Client: The target is a DUF6318 domain-containing protein from Actinomycetota: MTETPWPTAVVSAPPSPSPTPTVTPEEELLAQTPENARGEDFASATQFSRFFFAMYPDLFASDGDTQLFEYLTGENCGFCENAVASVAETRELDAYSVGGDVTFPDVLARGGLQDDGYWYVADRFQAAATETFGPDGELLDAALAYSGEVRFRLEYLDDHWRVDEIDLEFDDA

The starting antibody Fv, numbered sequentially along each chain, is: VH: QVQLKQSDAELVKPGASVKISCKASGYIPIFNSIHWVKQKPEQGLDWIGYIQLMPGVTKYNEKFKDKVTLTADKSSSTASMHLNSLTSEDSAVYFCKRGVLPSRYWGQGTTLTVSS VL: DILMTQSHKFMSTSVGDRVSITCKASQDVTKSLAWYQQKPGRSPKVLIYSASRRHTGVPDRFTGSGSGTDFTLTISNVQSEDLTDYFCQQLDNDTITFGVGTKLELK

Backbone model:
């Protein structure tokens, strides 16, 4: 079946049958987020920030990709830009990472909605050690376990969260 | 377009201290190590140690532990190597490099000359 | 520490020849070995990683082989710009050891 276009390149006749419902690429991406991270409240903001930060090591996995991570970030997130650039470099080498699992030892994060209209989440985290391998399983790089506090500035847009900025403070040295 | 840019050559007197810097541009290697390597004229490469820019964890080759201190400033993506109590044996070219293998990202080298 | 031994500090060759530079590790490093080229006054340039994989933009005349303890960099059809220094490098978890280097000279 073909349609006819409007008068410039084309004008189409009215479409005949109702189209089959489709899921947009954006809807498919957002469906990957946890259900308890989708509300406009601090509990959901906390769950979203934890999901987002824990996604970081997965970006570097052999089957990882950055689509959801990039979709969930705004223009001002330097951490996010550097993460995507680091993944691209890893892919240039046909490399992948293992480890880096993030956990959140505190039951509750700190923060809330502020007068500037942004939601702030401050949370303590732990991240496991990471190893980066070439395609034949040879070691290319290693990074030690670390911990600290991650701080998010979030905005709630159209029924989902977006990361505007991330700041990190690390424990000890 | 990743680059590692090292500070300029240094001419210093014996007994002084010096700081050699290595600035990453094009990305911040948050979870990558910056390694430091020493090369004396007509000699091979000696691995000095590394620092992870995040969280500033260091590891040193034993032979450099008392000579070298590595630091990092994550906000400027800069790693620094501090050499103390300089002698003529410290005269060399010093390189920073990203990670362990396979890195095409080396700094241009910083020549240190220790002379009276 | 793992010692990396390059048995020849100097090797003579001619343009158009085939030359092999060797590197021996004091213990098994599997394929965690790289080869570097260094021209005078320049920083090292990676040629080979994972023992046998050419890095981006490295000419086909450079080939790496070996695993475990014995490694070889072979340069076929030697060009004049290849007459310089070559180093092997190994990684042991989070430490690095280099070979002393082999200088390739005109015969």
């Amino acid at each position: 079946m073909t349609e006819t276009p409007w008068p410039t390149a084309v004008v189409s006749a009215p479409p005949s049958p109702s189209p089959t419902p489709t899921v947009t690429p954006e809807e498919e991406l957002l469906a990957q987020t946890p259900e308890n991270a989708r509300g406009e409240d601090f509990a959901s903001a906390t769950q979203f920030s934890r999901f987002f930060f824990a996604m970081y090591p997965d970006l570097f996995a052999s089957d990882g990709d950055t689509q959801l991570f990039e979709y969930l970030t705004g223009e001002n997130c330097g951490f996010c830009e550097n993460a995507v650039a680091s993944v691209a470099e890893t892919r240039e080498l046909d490399a992948y990472s293992v480890g880096g699992d993030v956990t959140f030892p505190d039951v509750l994060a700190r923060g809330g909605l502020q007068d500037d209209g942004y939601w702030y989440v401050a949370d303590r985290f732990q991240a496991a050690a990471t190893e980066t391998f070439g395609p034949d399983g040879e070691l290319l790089d290693a990074a030690l376990a670390y911990s600290g506090e991650v701080r998010f500035r979030l905005e709630y847009l159209d029924d989902h969260w977006r990361v505007d900025e991330i700041d990190l403070e690390f424990d000890d040295a | 377009q990743v680059q590692l840019k090292q500070s300029d050559a240094e001419l210093v007197k014996p007994g002084a201290s010096v700081k050699i810097s290595c600035k990453a541009s094009g990305y911040i290697p948050i979870f990558n190590s910056i390694h430091w390597v020493k090369q004396k004229p007509e000699q091979g490469l000696d691995w000095i140690g590394y620092i992870q820019l995040m969280p500033g964890v260091t590891k040193y080759n034993e032979k450099f532990k008392d000579k070298v201190t590595l630091t990092a400033d994550k906000s400027s993506s800069t790693a620094s190597m501090h050499l103390n109590s300089l002698t003529s044996e410290d005269s060399a070219v010093y390189f920073c490099k990203r990670g362990v293998l396979p890195s095409r990202y080396w700094g241009q080298g910083t020549t240190l000359t220790v002379s009276s | 520490d793992i010692l990396m031994t390059q048995s020849h500090k100097f090797m003579s060759t001619s343009v158009g020849d085939r030359v092999s530079i060797t590197c021996k590790a004091s213990q098994d490093v599997t394929k965690s070995l790289a080869w570097y080229q260094q021209k005078p006054g320049r920083s090292p340039k990676v040629l080979i990683y994972s023992a046998s994989r050419r890095h981006t933009g490295v000419p086909d005349r450079f080939t790496g082989s070996g695993s475990g303890t014995d490694f070889t960099l072979t340069i076929s059809n030697v060009q004049s710009e290849d007459l310089t220094d070559y180093f092997c490098q190994q990684l042991d978890n989070d430490t690095i050891t280099f070979g002393v280097g082999t200088k390739l000279e005109l015969k």

Consultant: The structures are models, so every effect on binding is a prediction rather than a measurement.

Client: What happens with VH L101V and VL S32D?

Consultant: These sit in CDR-H3 and CDR-L1, with no known partners because the starting design has no reliable placement on the target. Computed binding goes down. The mutant is also unplaced, so contacts offer no explanation.

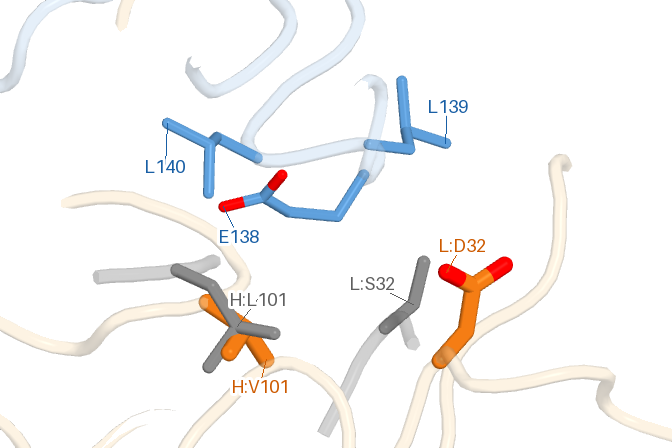
VH L101V and VL S32D near target E138, L139 and L140, with old side chains gray, new ones orange and target residues blue. Each close-up shows one of several predicted models, with close polar atoms joined by dashes; the text follows the consensus of the predictions, so the two can differ.

Client: And VH L101Y with VH Y105L?

Consultant: Both are in CDR-H3, again without defined contacts. The pair is predicted to be harmless, but the pose stays uncertain. The start remains the running best.

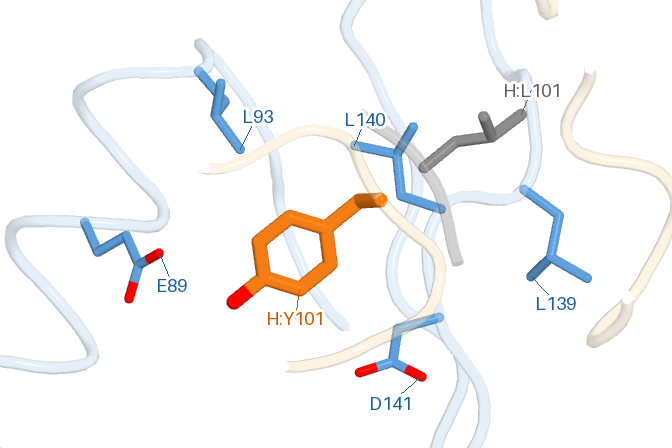
VH L101Y with target E89, L93, L139, L140 and D141.

Client: What about VH F31K and VH V100G?

Consultant: These replace hydrophobic residues in CDR-H1 and CDR-H3, neither with an established partner. Computed binding goes up sharply, making this the running best. A credible pose appears, with VH K31 against target F60 and the VH G100 backbone hydrogen-bonded to target D141. Lysine may suit this acidic target, and glycine may let the loop approach closely, but their contributions cannot be separated.

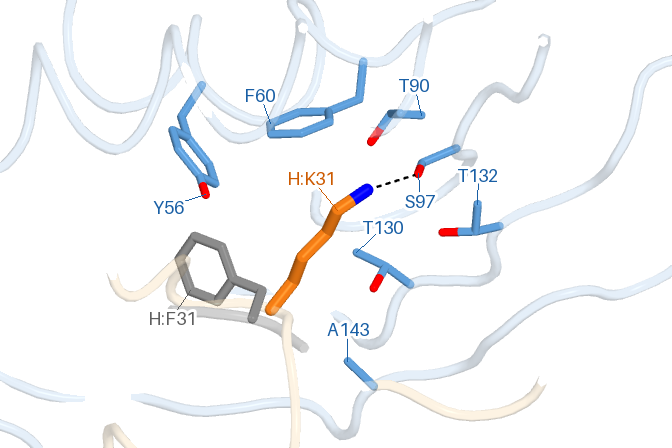
VH F31K with target Y56, F60, T90, S97, T130, T132 and A143.

Client: How does VH G99H fare?

Consultant: This CDR-H3 glycine only grazes target D141. The mutant scores below the running best in predicted binding. Histidine hydrogen-bonds and packs with D141, and VH K31 reaches target Y56. However, VH Y27 and P29 leave target S86, and VH Q52 loses its bond to the target L144 backbone. The added bulk probably shifts the neighboring loops.

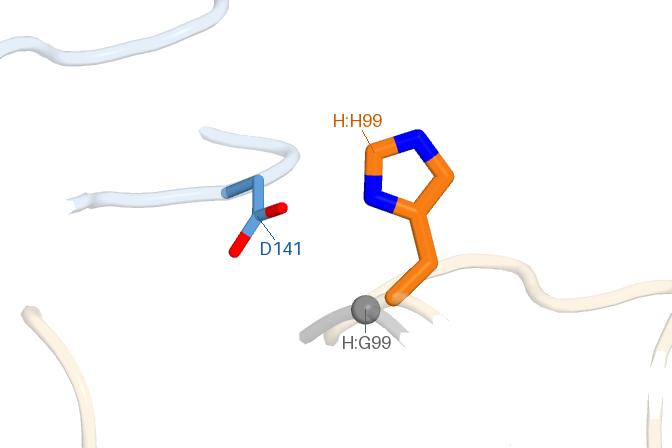
VH G99H beside target D141.

Client: Suppose we make VL S32T and VL S50T.

Consultant: VL S32 hydrogen-bonds to the backbone of target L139, while VL S50, in CDR-L2, bonds to and rests against target E138. The pair is predicted to be very harmful, and the pose becomes unreliable. Threonine keeps the hydroxyl, so its extra methyl may crowd one or both sites.

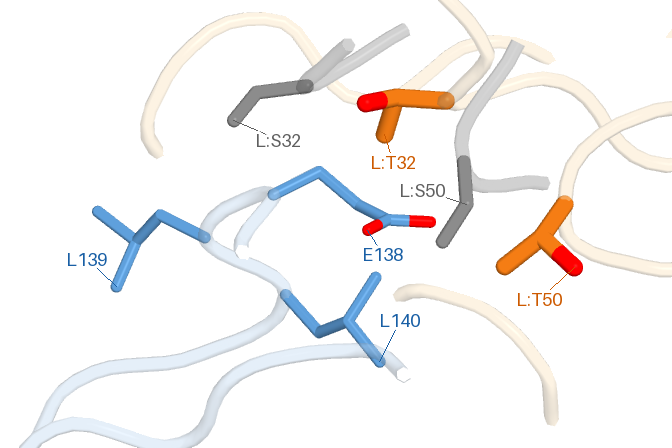
VL S50T and VL S32T with target E138, L139 and L140.

Client: What do VH N32V and VL D92T do?

Consultant: They lie in CDR-H1 and CDR-L3, where neither original residue touches the target consistently. Computed binding goes up, and both join the running best. The replacements make no lasting contact either. Elsewhere, VH framework K74 gains a salt bridge to target D172, and VH P55 leaves target F170. The benefit may be indirect, perhaps from loop shape or reduced negative charge.

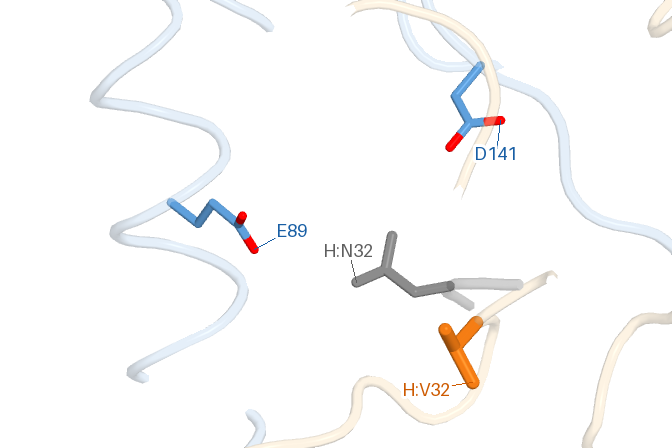
VH N32V with target E89 and D141.

Client: How about VH Y50F with VH L101M?

Consultant: VH Y50, in CDR-H2, brushes target L144. VH L101 lies against target L140 and shares a backbone-to-backbone hydrogen bond with it. Predicted binding holds about level, so neither is kept. Phenylalanine has no consistent contact, while methionine preserves both interactions with L140, as might be expected of a flexible hydrophobic substitute.

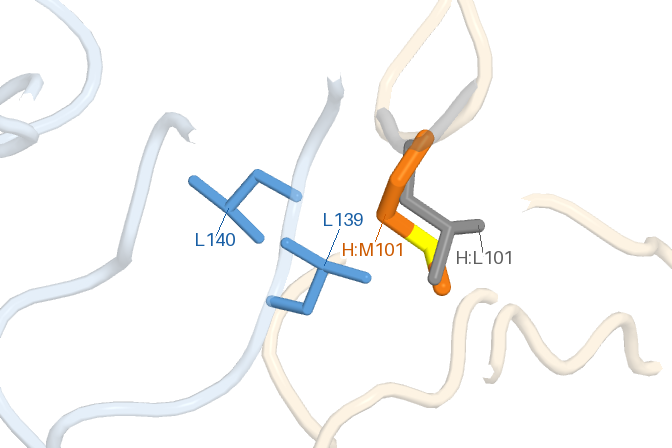
VH L101M with target L139 and L140.

Client: And VH G56E together with VL S50R?

Consultant: VH G56, in CDR-H2, just reaches target A173, and VL S50 holds target E138. Computed binding goes down steeply, leaving no dependable pose. Arginine might seem a natural partner for E138, but it may be too large here. Alternatively, glutamate may strain the loop or repel the target's acidic tail.

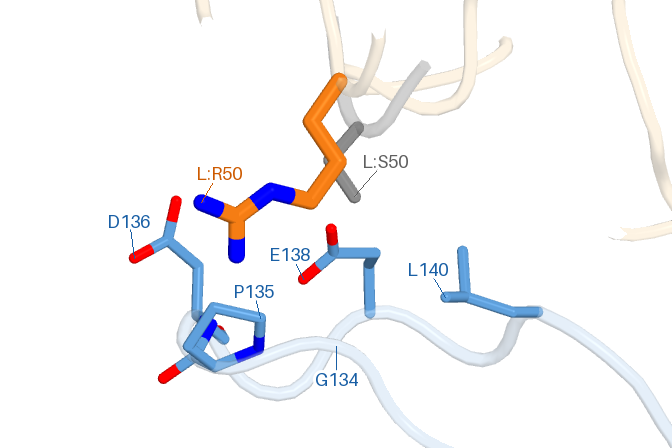
VL S50R with target G134, P135, D136, E138 and L140.

Client: What comes of VH Y27F and VL S32R?

Consultant: VH Y27, in CDR-H1, lies along target helix residues N82, A85, S86 and E89, hydrogen-bonding to E89. VL S32 bonds to the target L139 backbone. In the predictions, this mutant scores far below the running best and has no settled pose. Either the missing tyrosine hydroxyl or crowding by arginine could be responsible.

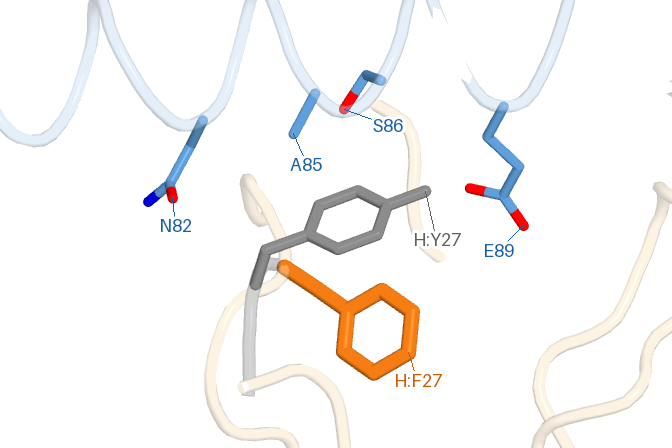
VH Y27F with target N82, A85, S86 and E89.

Client: Where do VH I30V and VH L101Y leave us?

Consultant: VH I30, in CDR-H1, nestles among target Y56, F79, Y146, L168 and F170, while VH L101 pairs with target L140. The mutations are predicted to be harmless, without a gain, and the running best stands. Valine loses L168 but keeps the aromatic partners. Tyrosine still touches L140 without the backbone bond, and VL L91 leaves target L139. Retaining most of the hydrophobic contact apparently suffices.

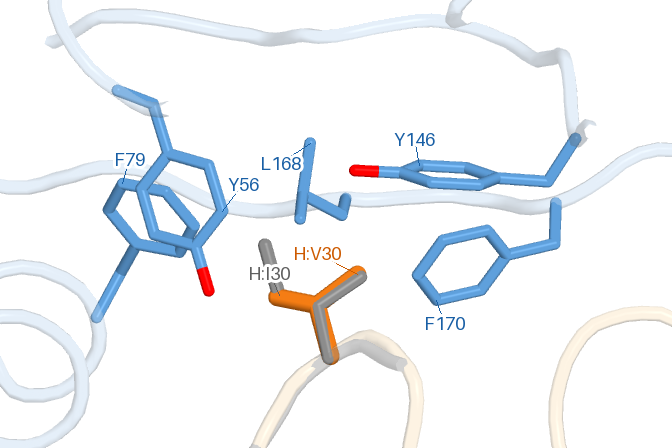
VH I30V with target Y56, F79, Y146, L168 and F170.

Client: What about VH Y27L and VH V57M?

Consultant: VH Y27 runs along the helix and bonds to target E89, and VH V57, in CDR-H2, touches target L144 and A173. Computed binding hardly moves, and neither is adopted. Methionine keeps valine's partners, while leucine settles against target E81 and N82. The tyrosine's hydrogen bond thus looks dispensable, which casts suspicion on VL S32R in the earlier pair.

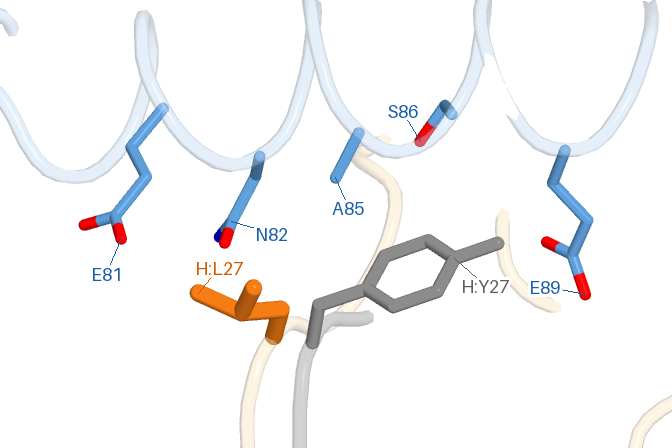
VH Y27L with target E81, N82, A85, S86 and E89.

Client: And VH P29D?

Consultant: This CDR-H1 proline makes only glancing contact with target S86. The mutation is predicted to be very helpful and enters the running best. Aspartate hydrogen-bonds to target Y56 and S86 and fits against both, as well as N82. The VH I28 backbone now bonds to N82, and VH K31 engages target F60 and T132. Some packing is lost: VH I30 with target F170, VH K31 with A143, and VH Q52 with L144. The carboxylate probably succeeds by finding hydroxyl partners, and removing proline may let the loop reseat.

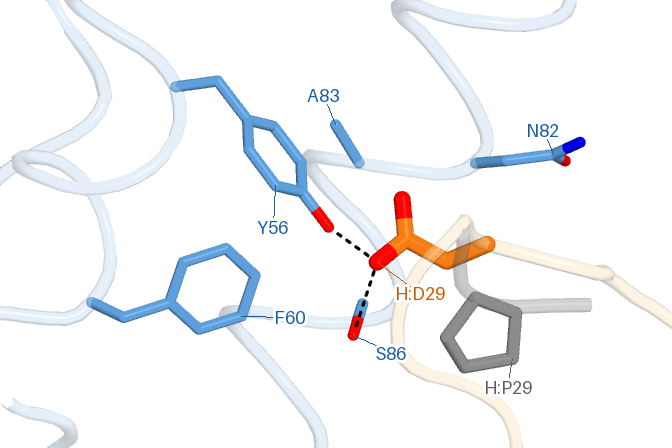
VH P29D with target Y56, F60, N82, A83 and S86.

Client: What is the effect of VH R104E with VL S32V?

Consultant: VH R104, in CDR-H3, forms salt bridges with target E89 and E92, and VL S32 bonds to the target L139 backbone. Computed binding goes down a long way. Glutamate finds no stable partner, and valine only skims L139. VH L101 also loses its backbone bond to target L140, VH P102 leaves target L93, and VL K31 loses its salt bridge to target D136. Charge repulsion and the missing serine hydroxyl are both plausible causes.

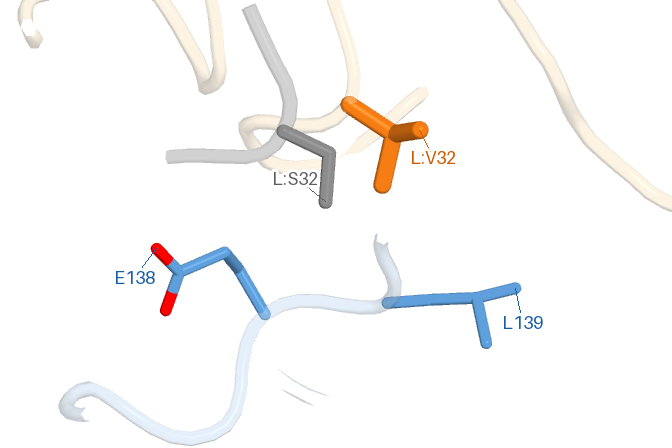
VL S32V with target E138 and L139.

Client: And VH Y50F alone?

Consultant: In the running best, VH Y50 rests against target L144. Predicted binding is essentially unchanged, so tyrosine stays. Phenylalanine makes the same contact, suggesting that the hydroxyl contributes little.

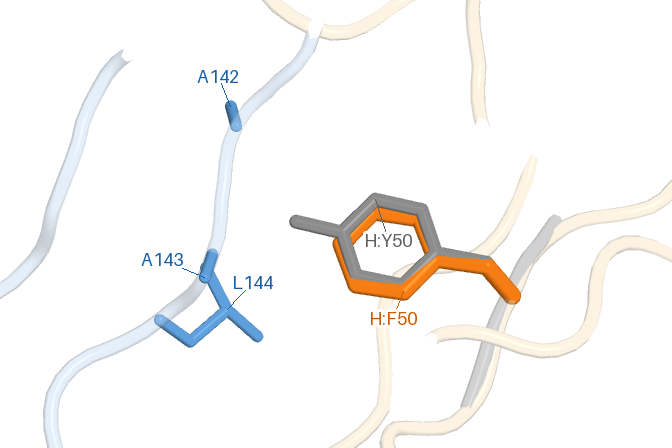
VH Y50F with target A142, A143 and L144.

Client: Which design is best overall?

Consultant: The one carrying VH P29D, F31K, N32V and V100G with VL D92T. It scores far above the start in predicted binding, with a confidently modeled interface: VH: QVQLKQSDAELVKPGASVKISCKASGYIDIKVSIHWVKQKPEQGLDWIGYIQLMPGVTKYNEKFKDKVTLTADKSSSTASMHLNSLTSEDSAVYFCKRGGLPSRYWGQGTTLTVSS VL: DILMTQSHKFMSTSVGDRVSITCKASQDVTKSLAWYQQKPGRSPKVLIYSASRRHTGVPDRFTGSGSGTDFTLTISNVQSEDLTDYFCQQLTNDTITFGVGTKLELK

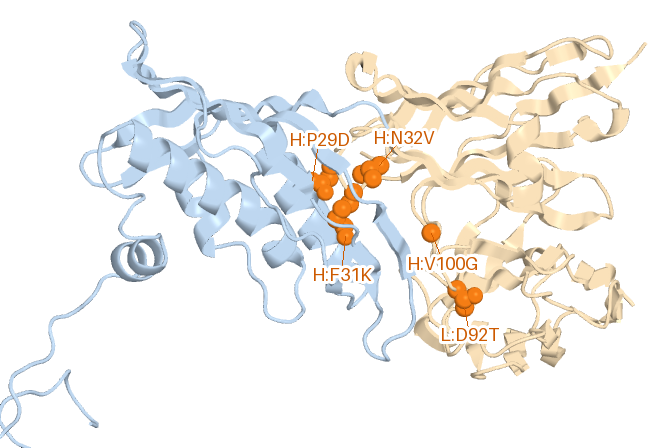
The final complex, with the target pale blue, the binder pale orange and side chains that differ from the start as orange spheres.

Client: So what does this target want from a binder?

Consultant: The predictions favor a CDR-H1 that combines polar and hydrophobic contacts: aspartate at VH 29 for target Y56 and S86, a branched hydrophobic residue at VH 30 for the aromatic patch, and lysine at VH 31 reaching target F60, S97 and T132. Of these, only the aspartate has a gain of its own to show.

In CDR-H3, they favor glycines at VH 99 and 100 near target D141, and a hydrophobic side chain at VH 101 against target L140. Positive charges meet the target's acids: VH R98 and R104 at E89, with R104 also at E92, VL K31 at D136, and VL R53 at D94. Small serines at VL 32 and 50 suit the target's E138 and L139, although mutations there always come paired with another.

VH 27, 50 and 57 appear more forgiving. The models argue against bulk at VH 99, replacing either of those VL serines, and placing an acid at VH 104 opposite the target's glutamates.